# A minibinder against the molybdopterin synthase sulfur carrier subunit

The starting design was an 82-residue helical minibinder set against a bacterial molybdopterin synthase sulfur carrier subunit.

Target sequence: MKIKVKLYTTLEKYAKGKVLENNTIILHKDTTLQGLSHYLNIPNDNGIVFLVNDSLKDKEFGLHEGDEVKIFSFIAGG

Starting binder: MSEEEEEVLEALEGLSPEERREKKAEMLEQLMEIRRLMTKALAKALRKAAREGGSPEEYRRIFRFIRRFARFFPRMAHFLLN

Predicted starting complex, target first:
Amino acid sequence: MKIKVKLYTTLEKYAKGKVLENNTIILHKDTTLQGLSHYLNIPNDNGIVFLVNDSLKDKEFGLHEGDEVKIFSFIAGG
Amino acid sequence: MSEEEEEVLEALEGLSPEERREKKAEMLEQLMEIRRLMTKALAKALRKAAREGGSPEEYRRIFRFIRRFARFFPRMAHFLLN
């Protein structure tokens, strides 16, 4: 399964060695956003925001071939 | 200092003054894109909830995102400018 992924600001470092030059990543079929986050070694799930095809999705959302995922972080105040 | 601000400082470690300024400018551009994307996504979520009869719980979740982003964006923008 091939998807497009863009990581923003402080999350950009997690793309190194995992996201191809054309902003694509190859994942197992049936991968969720939580599975993607784990594959990328993003350490903090709190405050992580996922957009799939420009729509807000929860971590349980199952990804499909050709999905465009944008990931960024803002920490909720305590 | 917030956890996000600490991560920005870590990303700037070891950079020359010139590289640091360049990285901050890049982050500001990305922060502006995040603002655009979130505004669009939240508006889309509100329109969908209104059209499809969203629950009070779903509206509360959407407004929580609006509130969190409204607090985050000005603080991070100020941090990156200084």
């Amino acid at each position: 399964m091939k998807i497009k992924v863009k990581l923003y600001t402080t999350l950009e470092k997690y793309a190194k060695g995992k996201v191809l030059e054309n902003n694509t990543i190859i994942l197992h079929k049936d991968t969720t956003l939580q599975g993607l986050s784990h594959y990328l070694n993003i350490p903090n799930d709190n405050g992580i925001v996922f957009l799939v095809n420009d729509s807000l999705k929860d971590k349980e959302f199952g990804l499909h071939e050709g999905d465009e995922v944008k990931i960024f972080s803002f920490i909720a105040g305590g | 200092m917030s956890e996000e601000e600490e991560e920005v400082l870590e990303a700037l470690e070891g950079l020359s003054p010139e590289e640091r300024r360049e990285k901050k400018a890049e982050m500001l551009e990305q922060l502006m894109e995040i603002r655009r994307l979130m505004t669009k996504a939240l508006a889309k979520a509100l329109r969908k909830a209104a059209r499809e009869g969203g629950s009070p719980e779903e509206y509360r979740r959407i407004f929580r995102f609006i509130r969190r982003f409204a607090r985050f964006f000005p603080r991070m923008a100020h941090f990156l400018l200084n």

All structures and changes in binding described here were predicted by computation, and none was measured. Target residues are labeled as such throughout; the rest belong to the binder.

Helix 2 lay across the target's strands. Ile34, Leu37 and Met38 covered a largely nonpolar patch formed by target Tyr8, Leu51, Leu56, Lys70 and Phe72, flanked by polar contacts from Lys23, Gln30, Glu33 and Lys44. Helix 1 reached target Thr10 and the stretch from Ser73 to Ile75, while three phenylalanines of helix 3 gathered around target Phe74. Each mutant was compared with the template, the best design up to that point.

## Q30K+L31F+E33I+I34V

Gln30 hydrogen-bonded to target Glu12 and the backbone of target Thr9, a residue that Leu31 grazed. Glu33 hydrogen-bonded to target Tyr8, and Ile34 lay against target Tyr8 and Phe72. Replacing all four was strongly disfavored by the calculation. Phe31 and Val34 made nonpolar contacts, but Lys30 and Ile33 kept none of the hydrogen bonds, and Lys23 lost its salt bridge to target Glu12. These polar losses probably mattered, although no one replacement could be blamed.

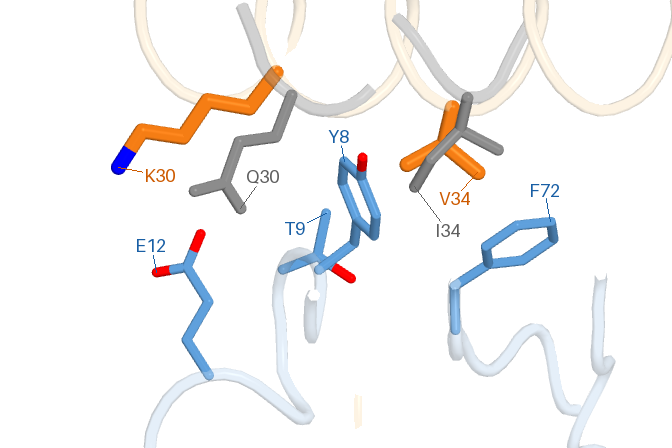
I34V and Q30K near target Tyr8, Thr9, Glu12 and Phe72, with old side chains in gray, new ones in orange and target residues in blue. Throughout, dashed lines are the polar contacts of just the one model drawn; a bond that most other predictions lack is treated as absent in the text.

## E3N

Glu3, in helix 1, only brushed target Ile75. The asparagine mutant scored level with the template and was not kept. Asn3 made the same marginal contact, suggesting that little depended on this side chain.

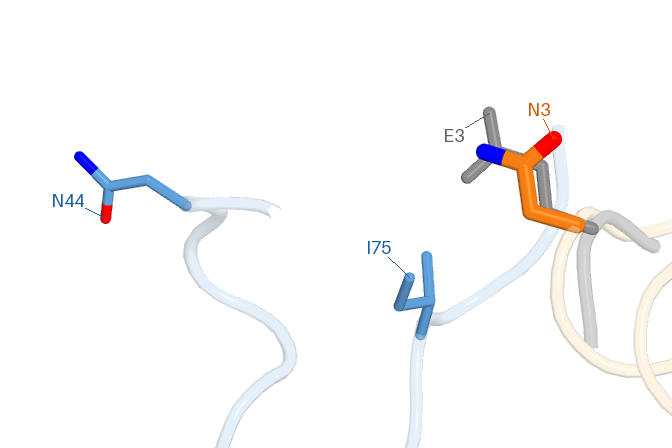
E3N beside target Asn44 and Ile75.

## E3Q+E7H+L37A+F69L

Glu3 bordered target Ile75, Glu7 touched target Thr10, Leu37 spanned target Tyr8, Leu51 and Lys70, and Phe69 met target Phe74. The calculation had no clear preference, so the template stayed. Ala37 gave up most of the leucine's contact, while His7 and Leu69 kept their partners. Closer packing of Gln3 with target Ile75 and of Met38 with target Leu51 may have compensated.

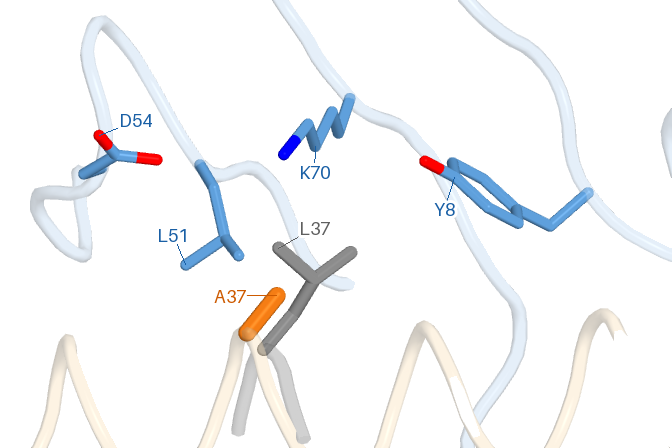
L37A among target Tyr8, Leu51, Asp54 and Lys70.

## Q30R

Gln30, hydrogen-bonded to the target's Thr9 backbone and Glu12, was here replaced alone. The mutant scored below the template. Arg30 leaned on target Tyr8 and formed a salt bridge with target Glu12, but the backbone bond disappeared, as did the Lys23 bridge. Exchanging one ion pair for another apparently did not repay the loss of the amide's hydrogen bonding.

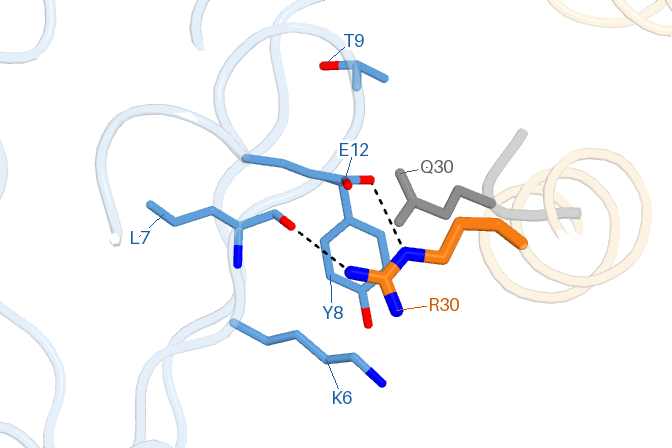
Q30R with target Tyr8, Thr9 and Glu12.

## R71T

Arg71, in helix 3, had no lasting contact with the target. Threonine scored about the same and was not adopted. It too stayed clear of the target, consistent with a position outside the interface.

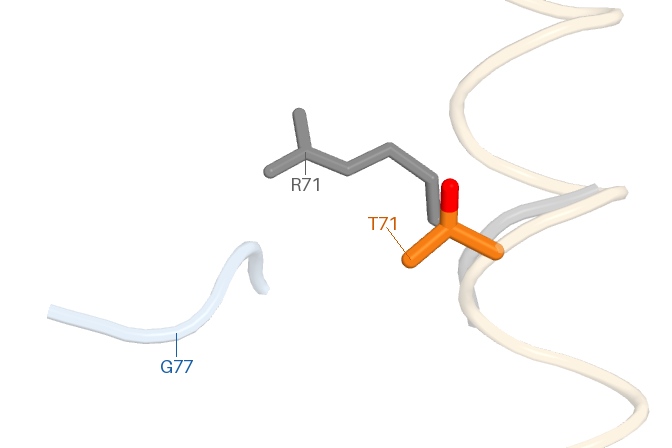
R71T and target Gly77.

## L31S+E33I+F65A+R71N

Leu31 skimmed target Thr9, Glu33 hydrogen-bonded to target Tyr8, Phe65 rested on target Phe74, and Arg71 had no partner. This mutant fell far below the template. Ile33 and Ala65 scarcely reached the two target rings, whereas Ser31 and Asn71 changed little in their contacts. Loosening both aromatic sites at once was a plausible cause.

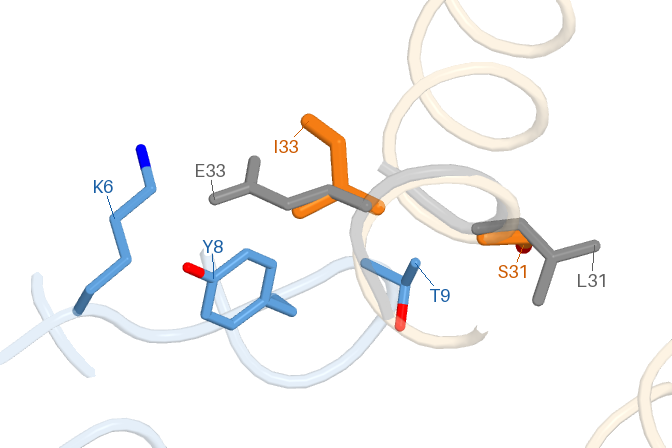
E33I and L31S near target Lys6, Tyr8 and Thr9.

## Q30Y

Tyrosine took the place of Gln30, the link between the target's Thr9 backbone and Glu12. The calculation disfavored it. The ring lay against both residues but hydrogen-bonded to neither, and the Lys23 salt bridge was again lost. As with arginine, a larger side chain seemed a poor substitute for a well-placed amide.

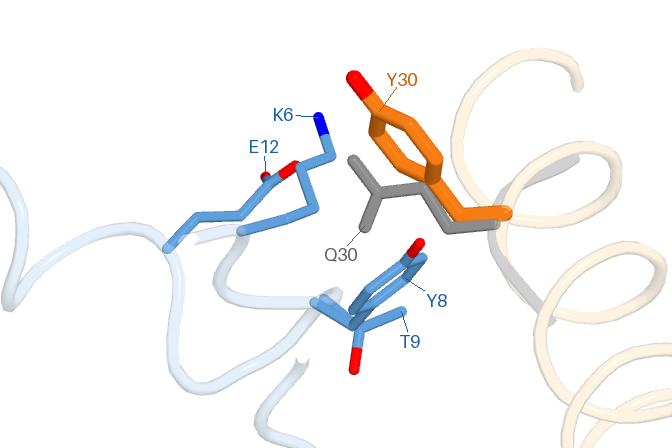
Q30Y alongside target Tyr8, Thr9 and Glu12.

## E6R+R36P+F65M+A77V

Of Glu6, Arg36, Phe65 and Ala77, only Phe65 steadily touched the target, at its Phe74. The result was essentially a tie, and the template remained. Met65 preserved that contact, and Lys44 gained a hydrogen bond to the backbone of target Asp54. Proline usually destabilizes a helix, and the contacts did not explain why Pro36 was tolerated.

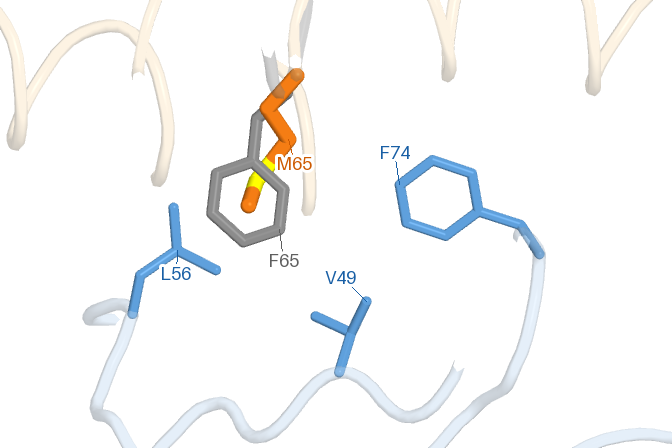
F65M with target Val49, Leu56 and Phe74.

## M27Y

Met27, in helix 2, made only glancing contact with target Thr9. The tyrosine mutant scored above the starting design and became the template. Its ring covered target Thr9 and Thr10. Nearby, Glu7 gained a salt bridge to target Lys13, and Glu4 exchanged its hydrogen bond to the target's Ile75 backbone for one to target Thr10. The broad, rigid ring probably supported a loop that methionine had left poorly covered.

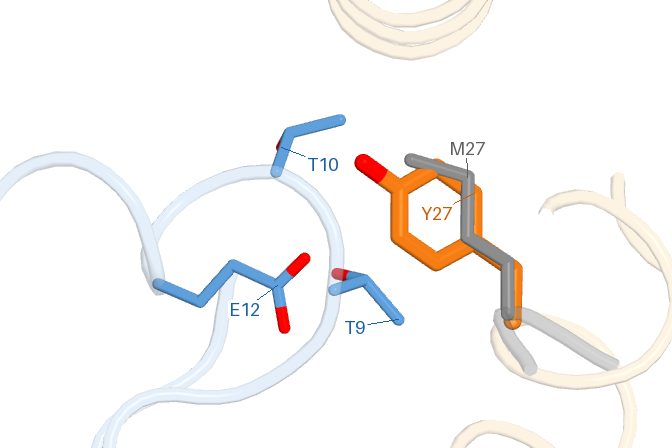
M27Y beside target Thr9, Thr10 and Glu12.

## L37W

In the Tyr27 template, Leu37 sat against target Leu51 and Lys70. Tryptophan there was disfavored by the calculation. The indole still met target Lys70 but touched target Asp54 instead of Leu51. It may have been too bulky for the nonpolar site, settling on the charged rim instead.

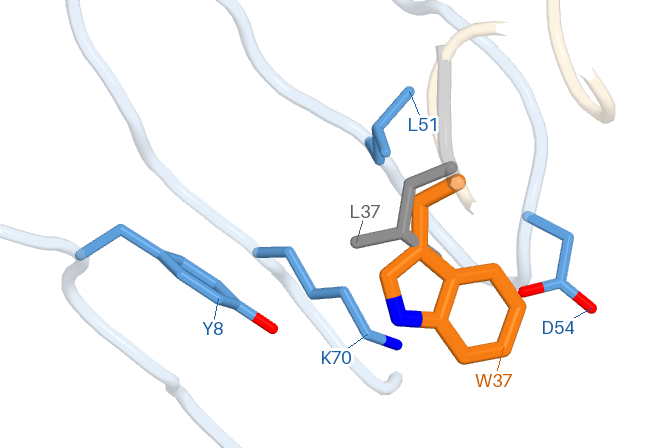
L37W among target Tyr8, Leu51, Asp54 and Lys70.

## E33Y+L37M+A41L+R68M

Glu33 contacted target Tyr8, Leu37 met target Leu51 and Lys70, and Ala41 touched target Leu56. In this template, Arg68 hydrogen-bonded to the backbone of target Asn46. The combined replacements scored far below the template. Tyr33 added a hydrogen bond to target Lys70, Met37 retained target Leu51, and Met68 reached target Phe74. Leu41, however, met target Leu51 and Asp54 rather than Leu56, and Lys44 lost its bond to target Ser55. Added bulk may have disturbed the seating of helix 2.

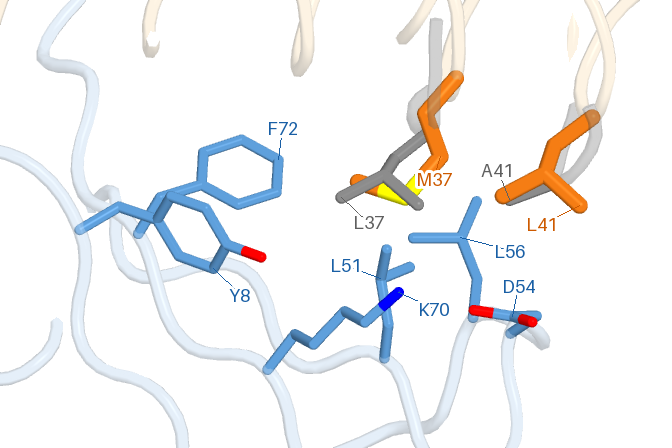
L37M and A41L near target Leu51, Asp54, Leu56 and Lys70.

## Y27K+K44R+R68Q+F69Y

Tyr27 covered target Thr9 and Thr10, Lys44 and Arg68 hydrogen-bonded to target Ser55 and Asn46 respectively, and Phe69 touched target Phe74. The calculation heavily disfavored this mutant. Lys27 left the target, and Gln68 hardly reached it. Tyr69 kept its contact, and Arg44 even added a bond to the backbone of target Asp54. Given the M27Y result, losing the ring likely contributed, though its share was not isolated.

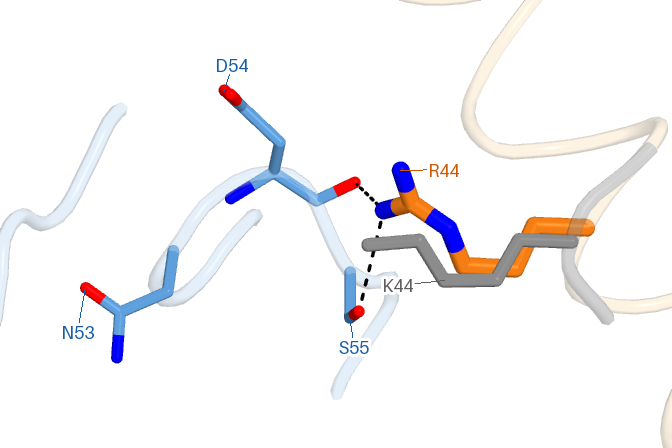
K44R with target Asn53, Asp54 and Ser55.

## R68D

This replacement reversed the charge of Arg68, which donated a hydrogen bond to the target's Asn46 backbone. The mutant scored on a par with the template and was set aside. Asp68 rested against target Phe74 and Ala76 instead, so the bond and the positive charge both appeared dispensable.

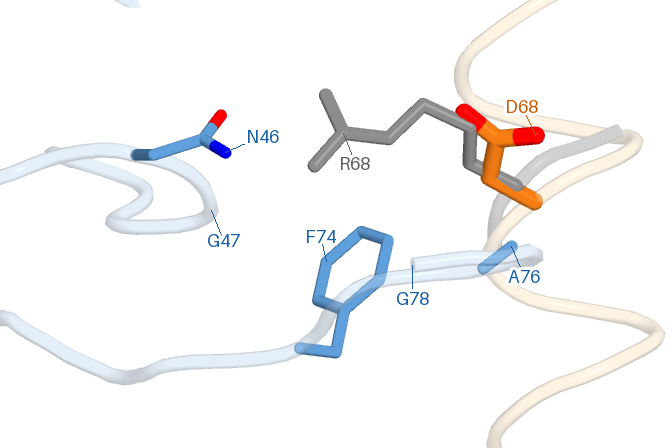
R68D near target Asn46, Phe74 and Ala76.

## L42R

Leu42, in helix 2, made a nonpolar contact with target Leu56. With arginine there, the design scored below the template. Arg42 found no steady partner, and contacts shifted elsewhere, including loss of the bridge from Glu7 to target Lys13. A charged group is costly to bury against leucine, which probably kept it away.

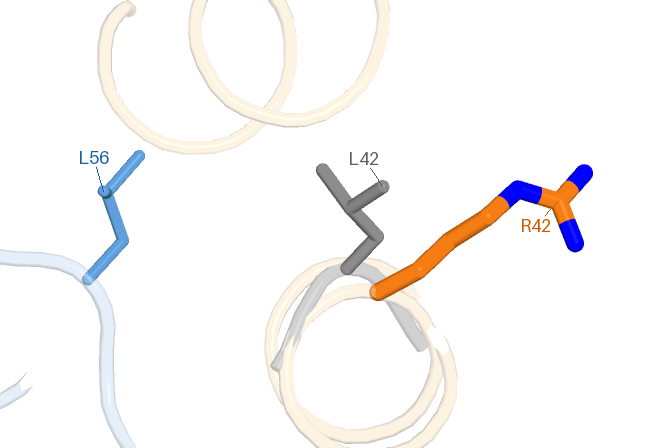
L42R and target Leu56.

## E4S+V8I+K23E+L37I

Glu4 hydrogen-bonded to target Thr10, which Val8 grazed. Lys23 paired with target Glu12, and Leu37 touched target Leu51 and Lys70. The set was disfavored by the calculation. Both isoleucines reproduced the earlier contacts, but Ser4 lost the hydrogen bond, and the salt bridges from positions 23 and 7 vanished. The polar changes seemed the likelier cause, especially as Glu23 carried the same charge as target Glu12.

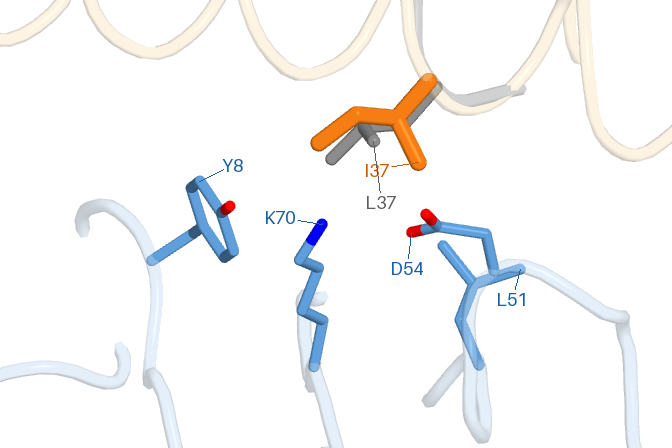
L37I with target Tyr8, Leu51, Asp54 and Lys70.

## K40M

Lys40 lay in helix 2 without a persistent target partner. Methionine made no appreciable difference to the calculation, and the template stood. Met40 also failed to engage, so its nonpolar surface presumably had nothing to cover.

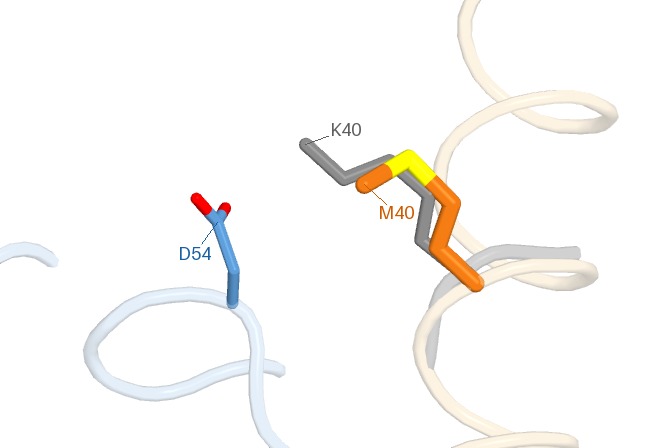
K40M and target Asp54.

## L12F+L46M+R61K+F65L

Leu12, Leu46 and Arg61 had no stable target contacts, while Phe65 in this template touched target Leu56. The mutant scored much like the template and was not retained. Leu65 reached target Leu56 and Phe74, and the other three remained out of contact. An aromatic ring thus seemed unnecessary at position 65.

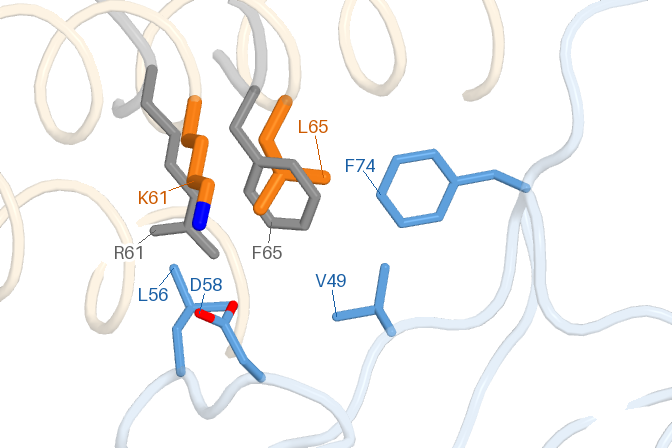
F65L and R61K with target Val49, Leu56, Asp58 and Phe74.

## E4R

Glu4, hydrogen-bonded to target Thr10, became arginine. The calculation neither favored nor disfavored the replacement, which was left behind. Arg4 formed a salt bridge with target Asp45 and lay along target Ser73, Phe74 and Ile75. These gains may have been offset as Glu3 parted from target Ile75 and Glu7 from target Lys13.

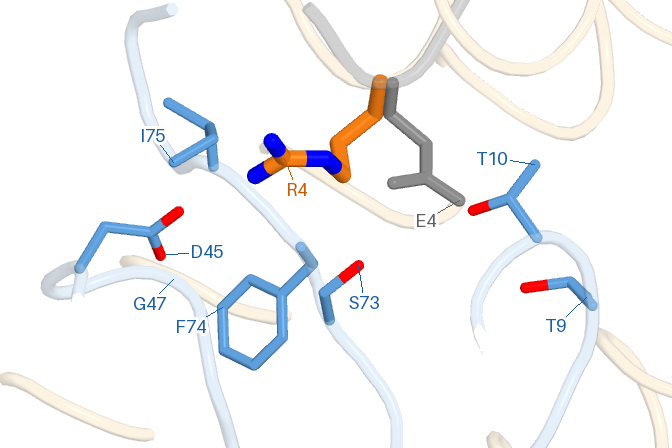
E4R near target Thr10, Asp45, Ser73, Phe74 and Ile75.

## E7K+A11D+F65L+R68D

Glu7 touched target Thr10 and paired with target Lys13, Ala11 had no partner, Phe65 met target Leu56, and Arg68 bonded to the target's Asn46 backbone. This mutant was favored by the calculation and became the template. Lys7 stayed against target Thr10 and bridged to target Asp45, while Asp11 took over target Lys13. Tyr27 gained a hydrogen bond to the target's Thr9 backbone. Leu65 made only light contact, and Asp68 touched target Ala76.

R68D alone and F65L in another combination had changed little. The two complementary salt bridges were therefore the likeliest source of the gain, although neither helix 1 replacement was tested separately.

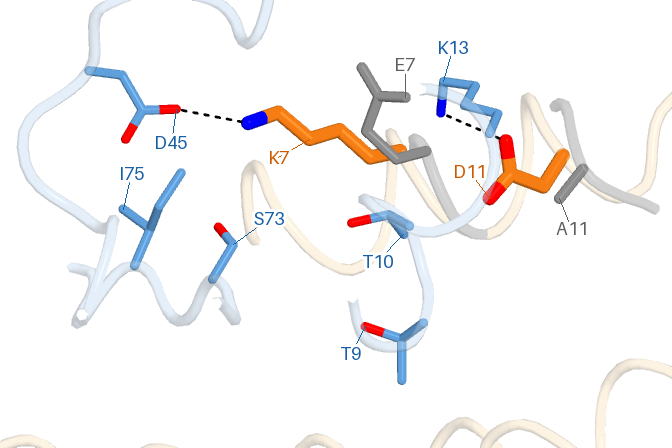
E7K and A11D with target Thr10, Lys13 and Asp45.

## The resulting design

The best design overall carried E7K+A11D+M27Y+F65L+R68D. It scored above the starting design, and its interface was predicted with confidence.

Final binder: MSEEEEKVLEDLEGLSPEERREKKAEYLEQLMEIRRLMTKALAKALRKAAREGGSPEEYRRIFRLIRDFARFFPRMAHFLLN

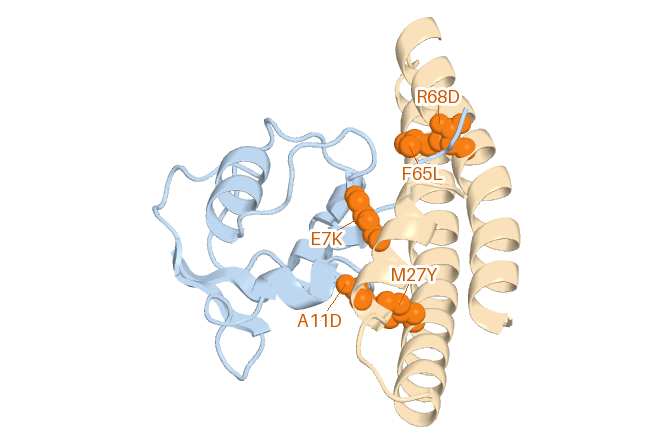
The whole final complex, with the target in pale blue, the binder in pale orange and side chains that differ from the start as orange spheres.

## What the target asked of a binder

The predictions favored a helix 2 that matched the target's Thr9 loop with tyrosine at position 27 and a hydrogen-bonding glutamine at 30. Farther along, they favored moderately sized nonpolar side chains at 34, 37, 38 and 42 over target Tyr8, Leu51, Leu56 and Phe72. Ala41 and the bond from Lys44 to target Ser55 completed this face. Glu33 appeared worth retaining beside target Tyr8, since every mutant lacking it scored far lower, though all carried other replacements.

At the edges, the predictions favored Lys7 and Asp11 together, opposite target Asp45 and Lys13. Binder Phe69 and Phe72 supplied nonpolar cover for target Phe74. Positions 3, 4, 40, 68 and 71 tolerated the single replacements tried, and position 65 accepted leucine or methionine in combinations.

The calculation argued against arginine or tyrosine at 30, tryptophan at 37 and arginine at 42, and less directly against losing the ring at 27 or crowding helix 2. A new salt bridge or a larger side chain did not by itself improve predicted binding when it displaced contacts already in place.